Mutating a nanobody against Saccharibacteria TsaB

The target is TsaB, the dimerization subunit of the tRNA threonylcarbamoyltransferase complex, from an unclassified Candidatus Saccharibacteria: MIVLLDTSTPVCRLFFNEDDWQYANEWEAHRELAKGLLAYLQSQLTAQGKTLKDITGLVAYRGPGSFTGLRIGISVLNSLAYAAQVPIVGETGDDWRAKGIARLARGENDEIVLPEYGGEANITTPRK

The starting binder is a 112-residue nanobody: EVQLVESGGGLVQAGGSLRLSCVASGIISSRNVMAWYRQPPGNERDWVATIIGTRLEYADSVKGRFTVSRDNAKNTLYLQMNSLEPEDTATYYCWDVNNNIWGQGTLVTVSS

The two are predicted to dock like this:
């Protein structure tokens, strides 16, 4: 199954592309996102008779939104992609799920997804 | 459990047409992402086309010549190939992206 995740707000939104992906599985994560996200994902997979081994691709929402929330969700998915050896892509915009799935179907893999900074491109960071 | 079997390949002259079939041994949901790939002799697999529900996408090299369709009642994905060219010569595979299942492929040879 393909798993799609948006952690840009305190409400975590989780989607699966084996059911009607129009409906989000929502979790009021707030400060519990880092500790609970993997367990939340496993519980939602179990509700469908699936496990982490059934994941074949990952789509991460990159923002804009909460930098902390995005970093946590993206980091969990990057780690899962590496451990499970499955492709991951990151996308933006209202159509991020459809774009991400199309990229996976074309054999694309970002390998590591990064959050999009809200409205600012910082191409130089001084070492301090 | 689910297996994919491609068929309909063969030898065809340039400018000709073929229709490939990909039949699933189990039920494939109409929500599954399905794709056609091809592997030219001595080359890597290249993406050809994707179907996502009712949404269709094509590689630039085949756009306007190839058409993907799905018959859910028959658990079958189709690739209609028109105006074939020698560079279309390849082994063609279907892929169930959701389950990560590939077929064994069907050979298409386009002679000039």

The site combines a target helix (Ala98 to Arg106, followed by Gly107), the strand residues Met1 and Ile2, and loops carrying Thr56 and the mostly acidic Asn17 to Asp20. The nanobody's CDR2 and framework meet the helix, CDR1 spans the helix and acidic loop, and CDR3 reaches from the helix to the strand and loops. Numbering is sequential along each chain, with no antibody scheme applied.

All structures and binding changes here come from computational prediction, not from lab measurement. Each mutant is built on and compared with the best design so far, called the reference.

1. Arg31Lys changes a CDR1 residue that rests against target Glu18 and Asp19. In silico, affinity improves over the starting design, and this mutant becomes the reference. Lys31 forms a salt bridge with target Asp20, so the shorter side chain may fit the acidic loop more comfortably.

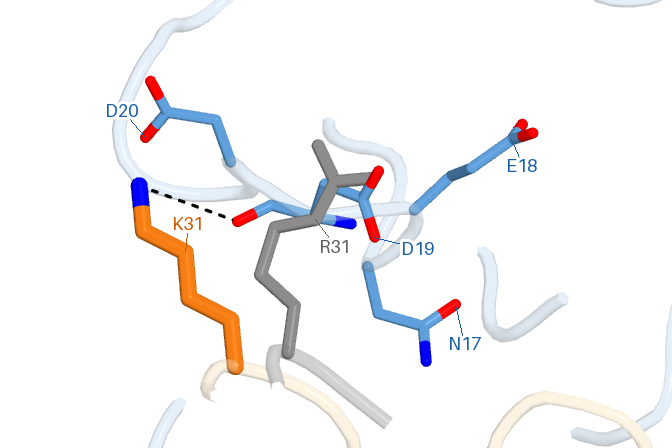
Arg31Lys beside target Asn17 to Asp20, with the old side chain gray, the new one orange and target residues blue. Only one of the repeated predictions is pictured each time, with dashes for its possible hydrogen bonds; the discussion ignores those that don't recur across predictions.

2. Val97Tyr alters a CDR3 residue that contacts target Ala105 and hydrogen bonds through its backbone to target Thr56. The mutant is predicted to perform worse than the reference and is dropped. Tyrosine reaches target Ile2 and Leu104 and adds a bond to Thr56, but binder Trp95 loses target Ala105, while binder Asn98 and Asn100 lose Thr56. The large ring probably makes room at its neighbors' expense.

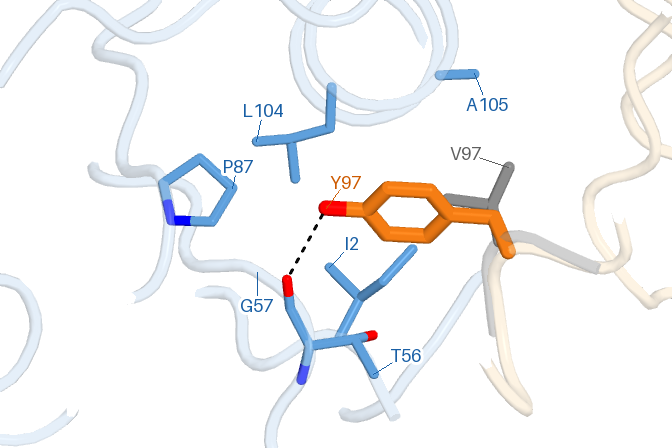
Val97Tyr with target Ile2, Thr56, Leu104 and Ala105.

3. Ile52Met replaces a CDR2 side chain lying on Ile101 and Ala102 of the target helix. It makes for a worse predicted binder, so isoleucine stays. Methionine keeps Ile101 but trades Ala102 for Ala98. A flexible chain may sit less snugly here than a branched one.

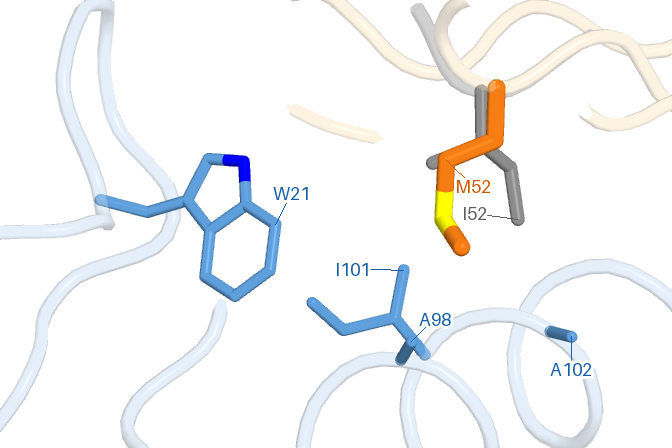
Ile52Met with target Ala98, Ile101 and Ala102.

4. Ile52Thr puts a smaller, polar residue at the same contact with target Ile101 and Ala102. Computed affinity falls far below the reference, and the mutation is discarded. The nanobody can no longer be placed reliably, so there are no new contacts to read. Losing nonpolar surface against the helix is a plausible cause.

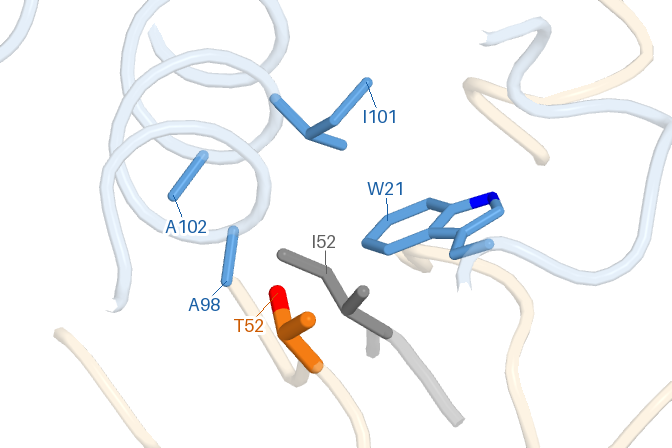
Ile52Thr with target Trp21, Ala98, Ile101 and Ala102.

5. Thr50Asn changes a CDR2 residue that sits against target Ala105. In the prediction, the mutant performs better than the reference and takes its place. Asn50 meets the same alanine, so the contacts do not explain the gain.

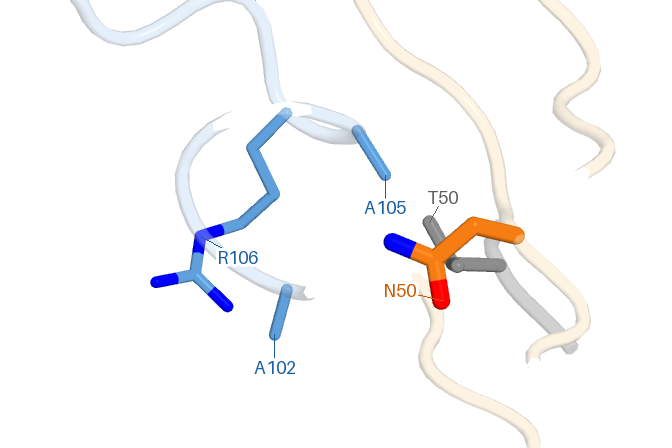
Thr50Asn with target Ala102, Ala105 and Arg106.

6. Val33Thr swaps a methyl for a hydroxyl in CDR1, where valine touches target Ile101 and Ala105. This is expected to make a far worse binder, and valine is retained. Threonine holds Ile101 but loses Ala105. Since the shape hardly changes, the likely cost is a polar group on a nonpolar patch.

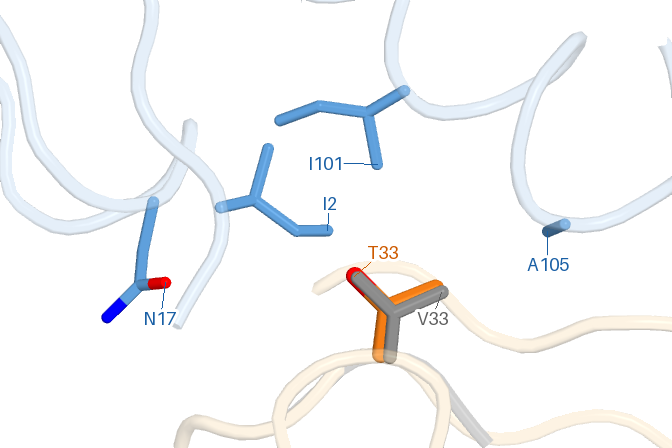
Val33Thr with target Ile2, Ile101 and Ala105.

7. Asn98His alters a CDR3 residue that hydrogen bonds to target Asn17 and, through its backbone, to target Met1 and Thr56. In silico, affinity declines steeply, and the reference stands. No trustworthy binding arrangement emerges. The ring may be too bulky for this closely bonded spot.

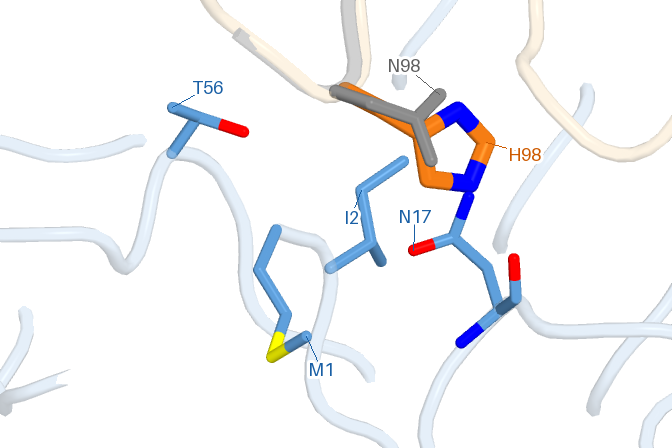
Asn98His laid onto the earlier design's pose, with target Met1, Ile2, Asn17 and Thr56.

8. Ala35Leu enlarges a CDR1 residue that only grazes target Ala105. The mutant is predicted to perform far worse than the reference and is set aside. Its position on the target is uncertain. Alanine's light contact probably does not mean that there is room for more side chain.

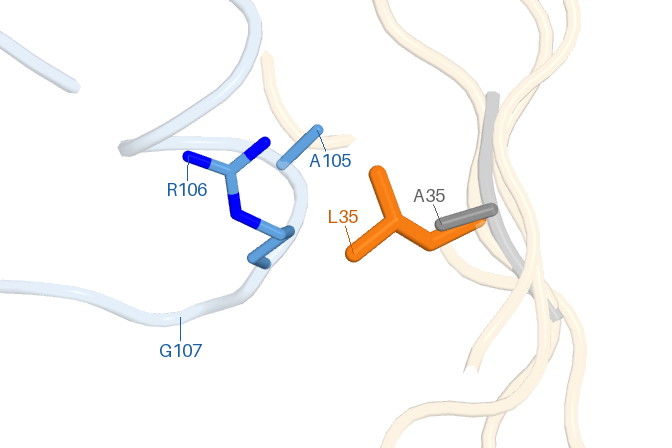
Ala35Leu laid onto the earlier design's pose, with target Ala105, Arg106 and Gly107.

9. Lys31Tyr replaces the CDR1 lysine, which in the current reference lies along target Glu18 and Asp19 without its earlier salt bridge. It makes for an essentially unchanged predicted binder, so lysine stays. Tyrosine contacts target Glu18 and Asp20, while binder Val33 gains target Ile2 and binder Val97 loses target Ala105. A positive charge seems dispensable here.

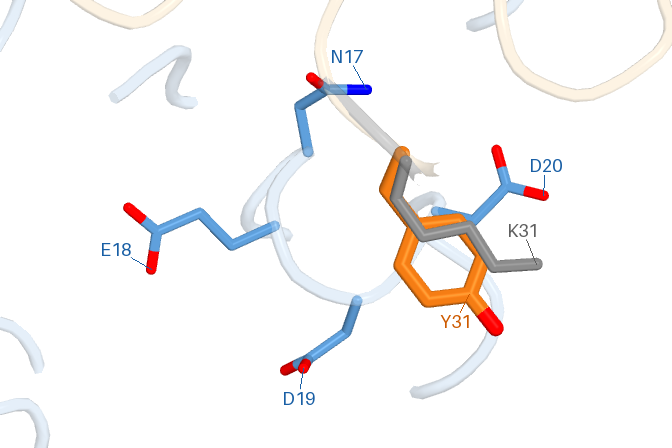
Lys31Tyr with target Asn17, Glu18, Asp19 and Asp20.

10. Asn98Leu puts a nonpolar side chain of similar size where asparagine bonds to target Met1, Asn17 and Thr56. Modelled affinity declines relative to the reference, and the mutation is not kept. Leucine leans on target Ile2, but those hydrogen bonds disappear, as does the one from binder Val97 to Thr56. The hydrophobic contact apparently cannot replace the polar network.

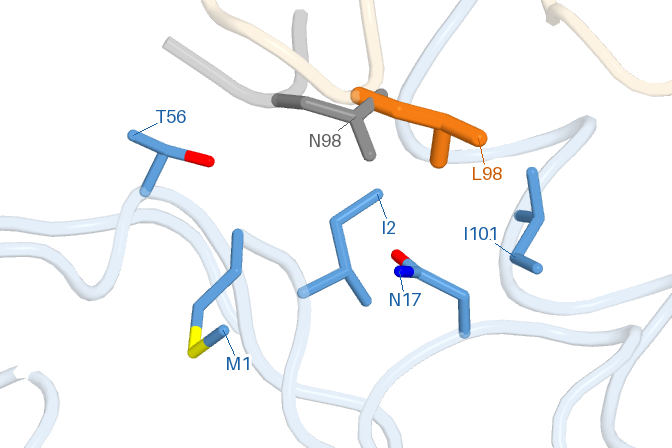
Asn98Leu with target Met1, Ile2, Asn17 and Thr56.

11. Asn50Tyr brings an aromatic ring to the CDR2 contact with target Ala105. The mutant performs far worse in the prediction, leaving the reference as it is. The model finds no dependable placement for it, perhaps because tyrosine cannot fit so close to the helix.

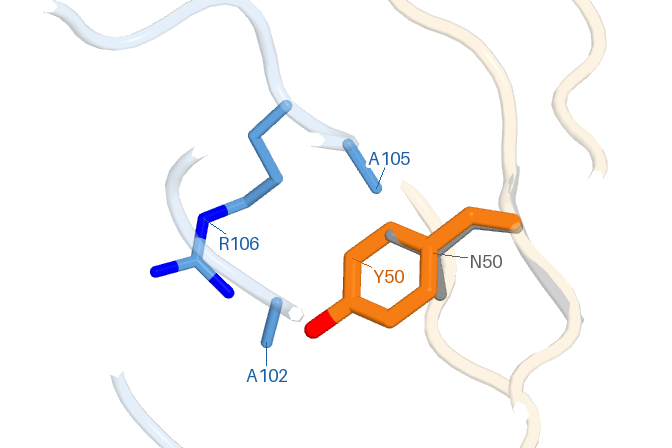
Asn50Tyr laid onto the earlier design's pose, with target Ala102, Ala105 and Arg106.

12. Ile52Gln introduces an amide where isoleucine covers target Ile101 and Ala102. It makes for a far worse computed binder and is rejected. Glutamine only brushes target Ala98 and Ile101. Both polar replacements cost more than methionine does, which suggests that this position needs hydrophobic packing.

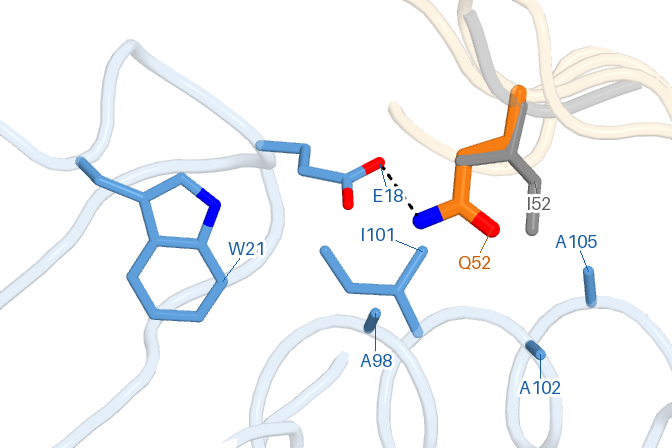
Ile52Gln with target Ala98, Ile101, Ala102 and Ala105.

13. Asn50Gln lengthens the side chain facing target Ala105 by one methylene. In silico, affinity drops far below the reference, so asparagine remains. The modelled complex is too uncertain to give contacts. With the amide preserved, length is the likely problem, in line with the tyrosine result.

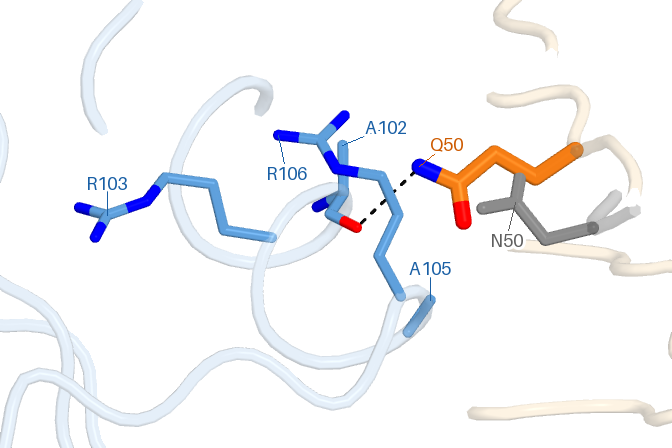
Asn50Gln with target Ala102, Arg103, Ala105 and Arg106.

14. Lys31Gln puts a neutral amide where lysine meets target Glu18 and Asp19. The mutant is predicted to perform far worse than the reference and is dropped. Gln31 has no consistent contact with the target. Lost charge alone is an unlikely cause, since tyrosine is tolerated, and the size of the drop remains unexplained.

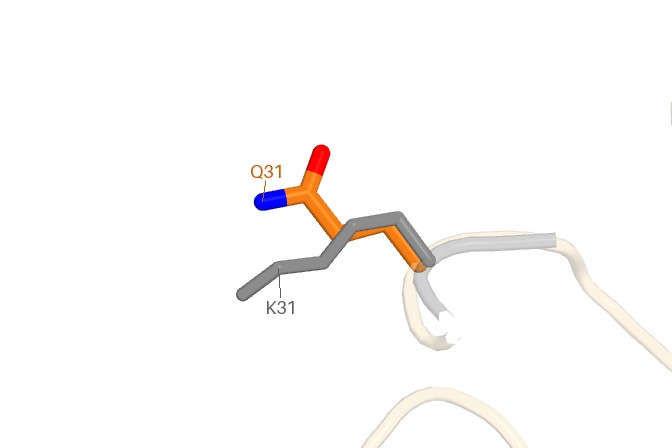
Lys31Gln, with the old binder laid onto the new pose.

15. Val97Leu extends the CDR3 valine that touches target Ala105 and bonds through its backbone to target Thr56. It makes for a better predicted binder and becomes the reference. Leucine keeps that bond and now lies against target Ile2 and Leu104, while binder Val33 also picks up Ile2. It seems to reach the same hydrophobic patch as tyrosine without dislodging its neighbors.

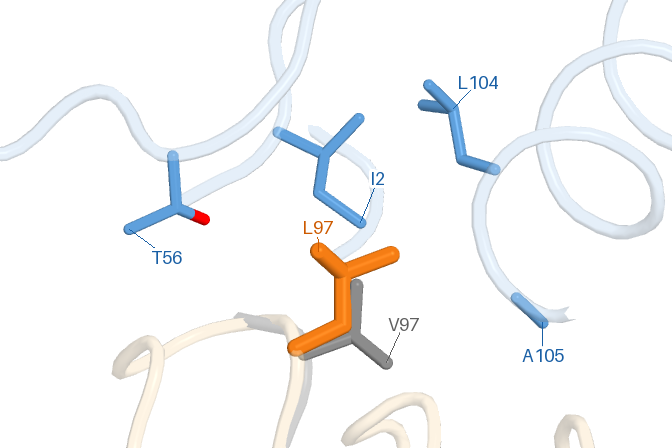
Val97Leu with target Ile2, Thr56, Leu104 and Ala105.

16. Val33Leu makes the same substitution in CDR1, where valine now contacts target Ile2, Ile101 and Ala105. Computed affinity declines sharply, and the reference is unchanged. The mutant has no reliable docked position. Together with the threonine result, this suggests that valine's size and shape matter as well as its nonpolar character.

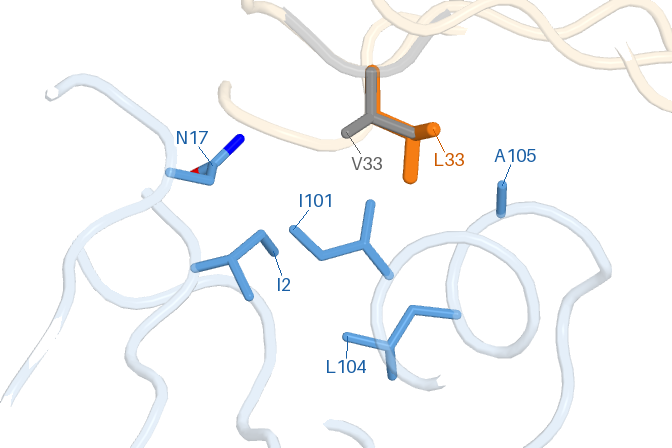
Val33Leu with target Ile2, Ile101, Leu104 and Ala105.

17. Trp95Leu shrinks a CDR3 residue that rests on target Ala105. The mutant is expected to perform far worse than the reference, so tryptophan stays. Leucine makes no lasting target contact, and binder Tyr37 loses its hydrogen bond to the backbone of target Arg106. The indole probably both reaches the helix and supports the nearby framework contact.

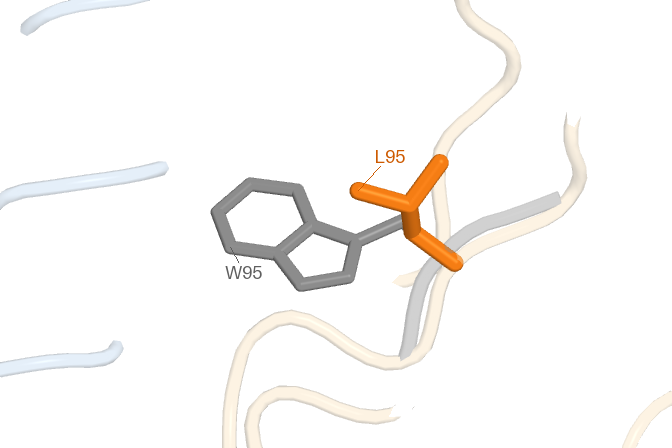
Trp95Leu, with the old binder laid onto the new pose.

18. Lys31His replaces a lysine that by now only skims target Asn17 to Asp20. It makes for about the same predicted binder, and lysine is kept. Histidine touches target Asp20 and forms a backbone hydrogen bond to Asn17. As with tyrosine, a ring against this loop seems an adequate substitute.

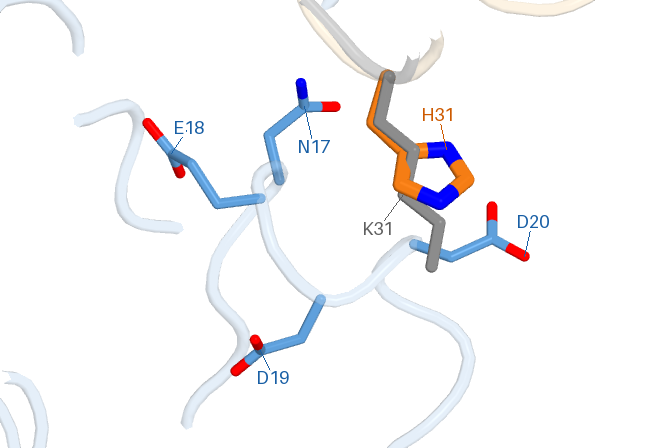
Lys31His with target Asn17, Glu18, Asp19 and Asp20.

19. Asn98Gly removes a side chain that now hydrogen bonds to target Asn17 and Glu18, at a position whose backbone bonds to target Met1 and Thr56. In silico, affinity declines relative to the reference, and asparagine is retained. Glycine preserves only the backbone bonds. The side chain's bonds therefore probably contribute, though added loop flexibility could also play a part.

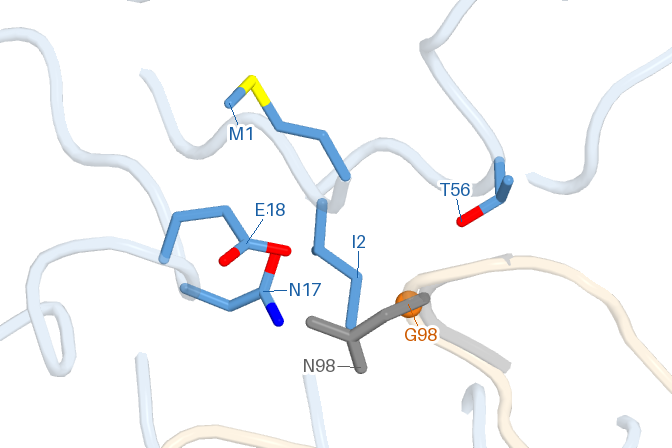
Asn98Gly with target Met1, Asn17, Glu18 and Thr56.

The best design overall carries Arg31Lys, Thr50Asn and Val97Leu. It is predicted to bind far better than the start, with a confidently modelled interface.

Its sequence is: EVQLVESGGGLVQAGGSLRLSCVASGIISSKNVMAWYRQPPGNERDWVANIIGTRLEYADSVKGRFTVSRDNAKNTLYLQMNSLEPEDTATYYCWDLNNNIWGQGTLVTVSS

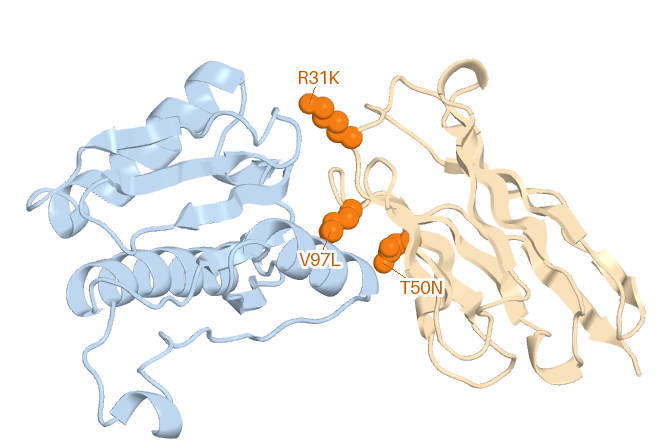
The final complex, with the target pale blue, the binder pale orange and the side chains from Arg31Lys, Thr50Asn and Val97Leu as orange spheres.

Against this target, the predictions favor closely sized, mostly nonpolar side chains over the helix face at Ile101, Ala102 and Ala105. On the binder, that means valine at 33, isoleucine at 52 and tryptophan at 95, with alanine at 35 and a short residue at 50, where asparagine does best among those tried. Binder Tyr37 bonds to the target backbone at the helix end, while binder Trp47 and Glu57 engage target Arg106 by packing and a salt bridge. These framework residues are never mutated, so their importance is inferred from contacts alone.

In CDR3, the predictions favor a medium aliphatic residue at 97, with leucine reaching target Ile2 and Leu104. They also favor asparagine at 98, whose side chain bonds to target Asn17 and Glu18 while its backbone holds target Met1 and Thr56. Binder position 31 is more permissive, with lysine, tyrosine and histidine about equal, although arginine is modelled as weaker and glutamine as far weaker.

The predictions argue against polar residues at binder positions 33 and 52, extra bulk at 33, 35 and 50, tyrosine at 97, and giving up Trp95 or Asn98. A new contact is best judged alongside what happens to its neighbors, since a mutation can touch more of the target and still lower predicted affinity.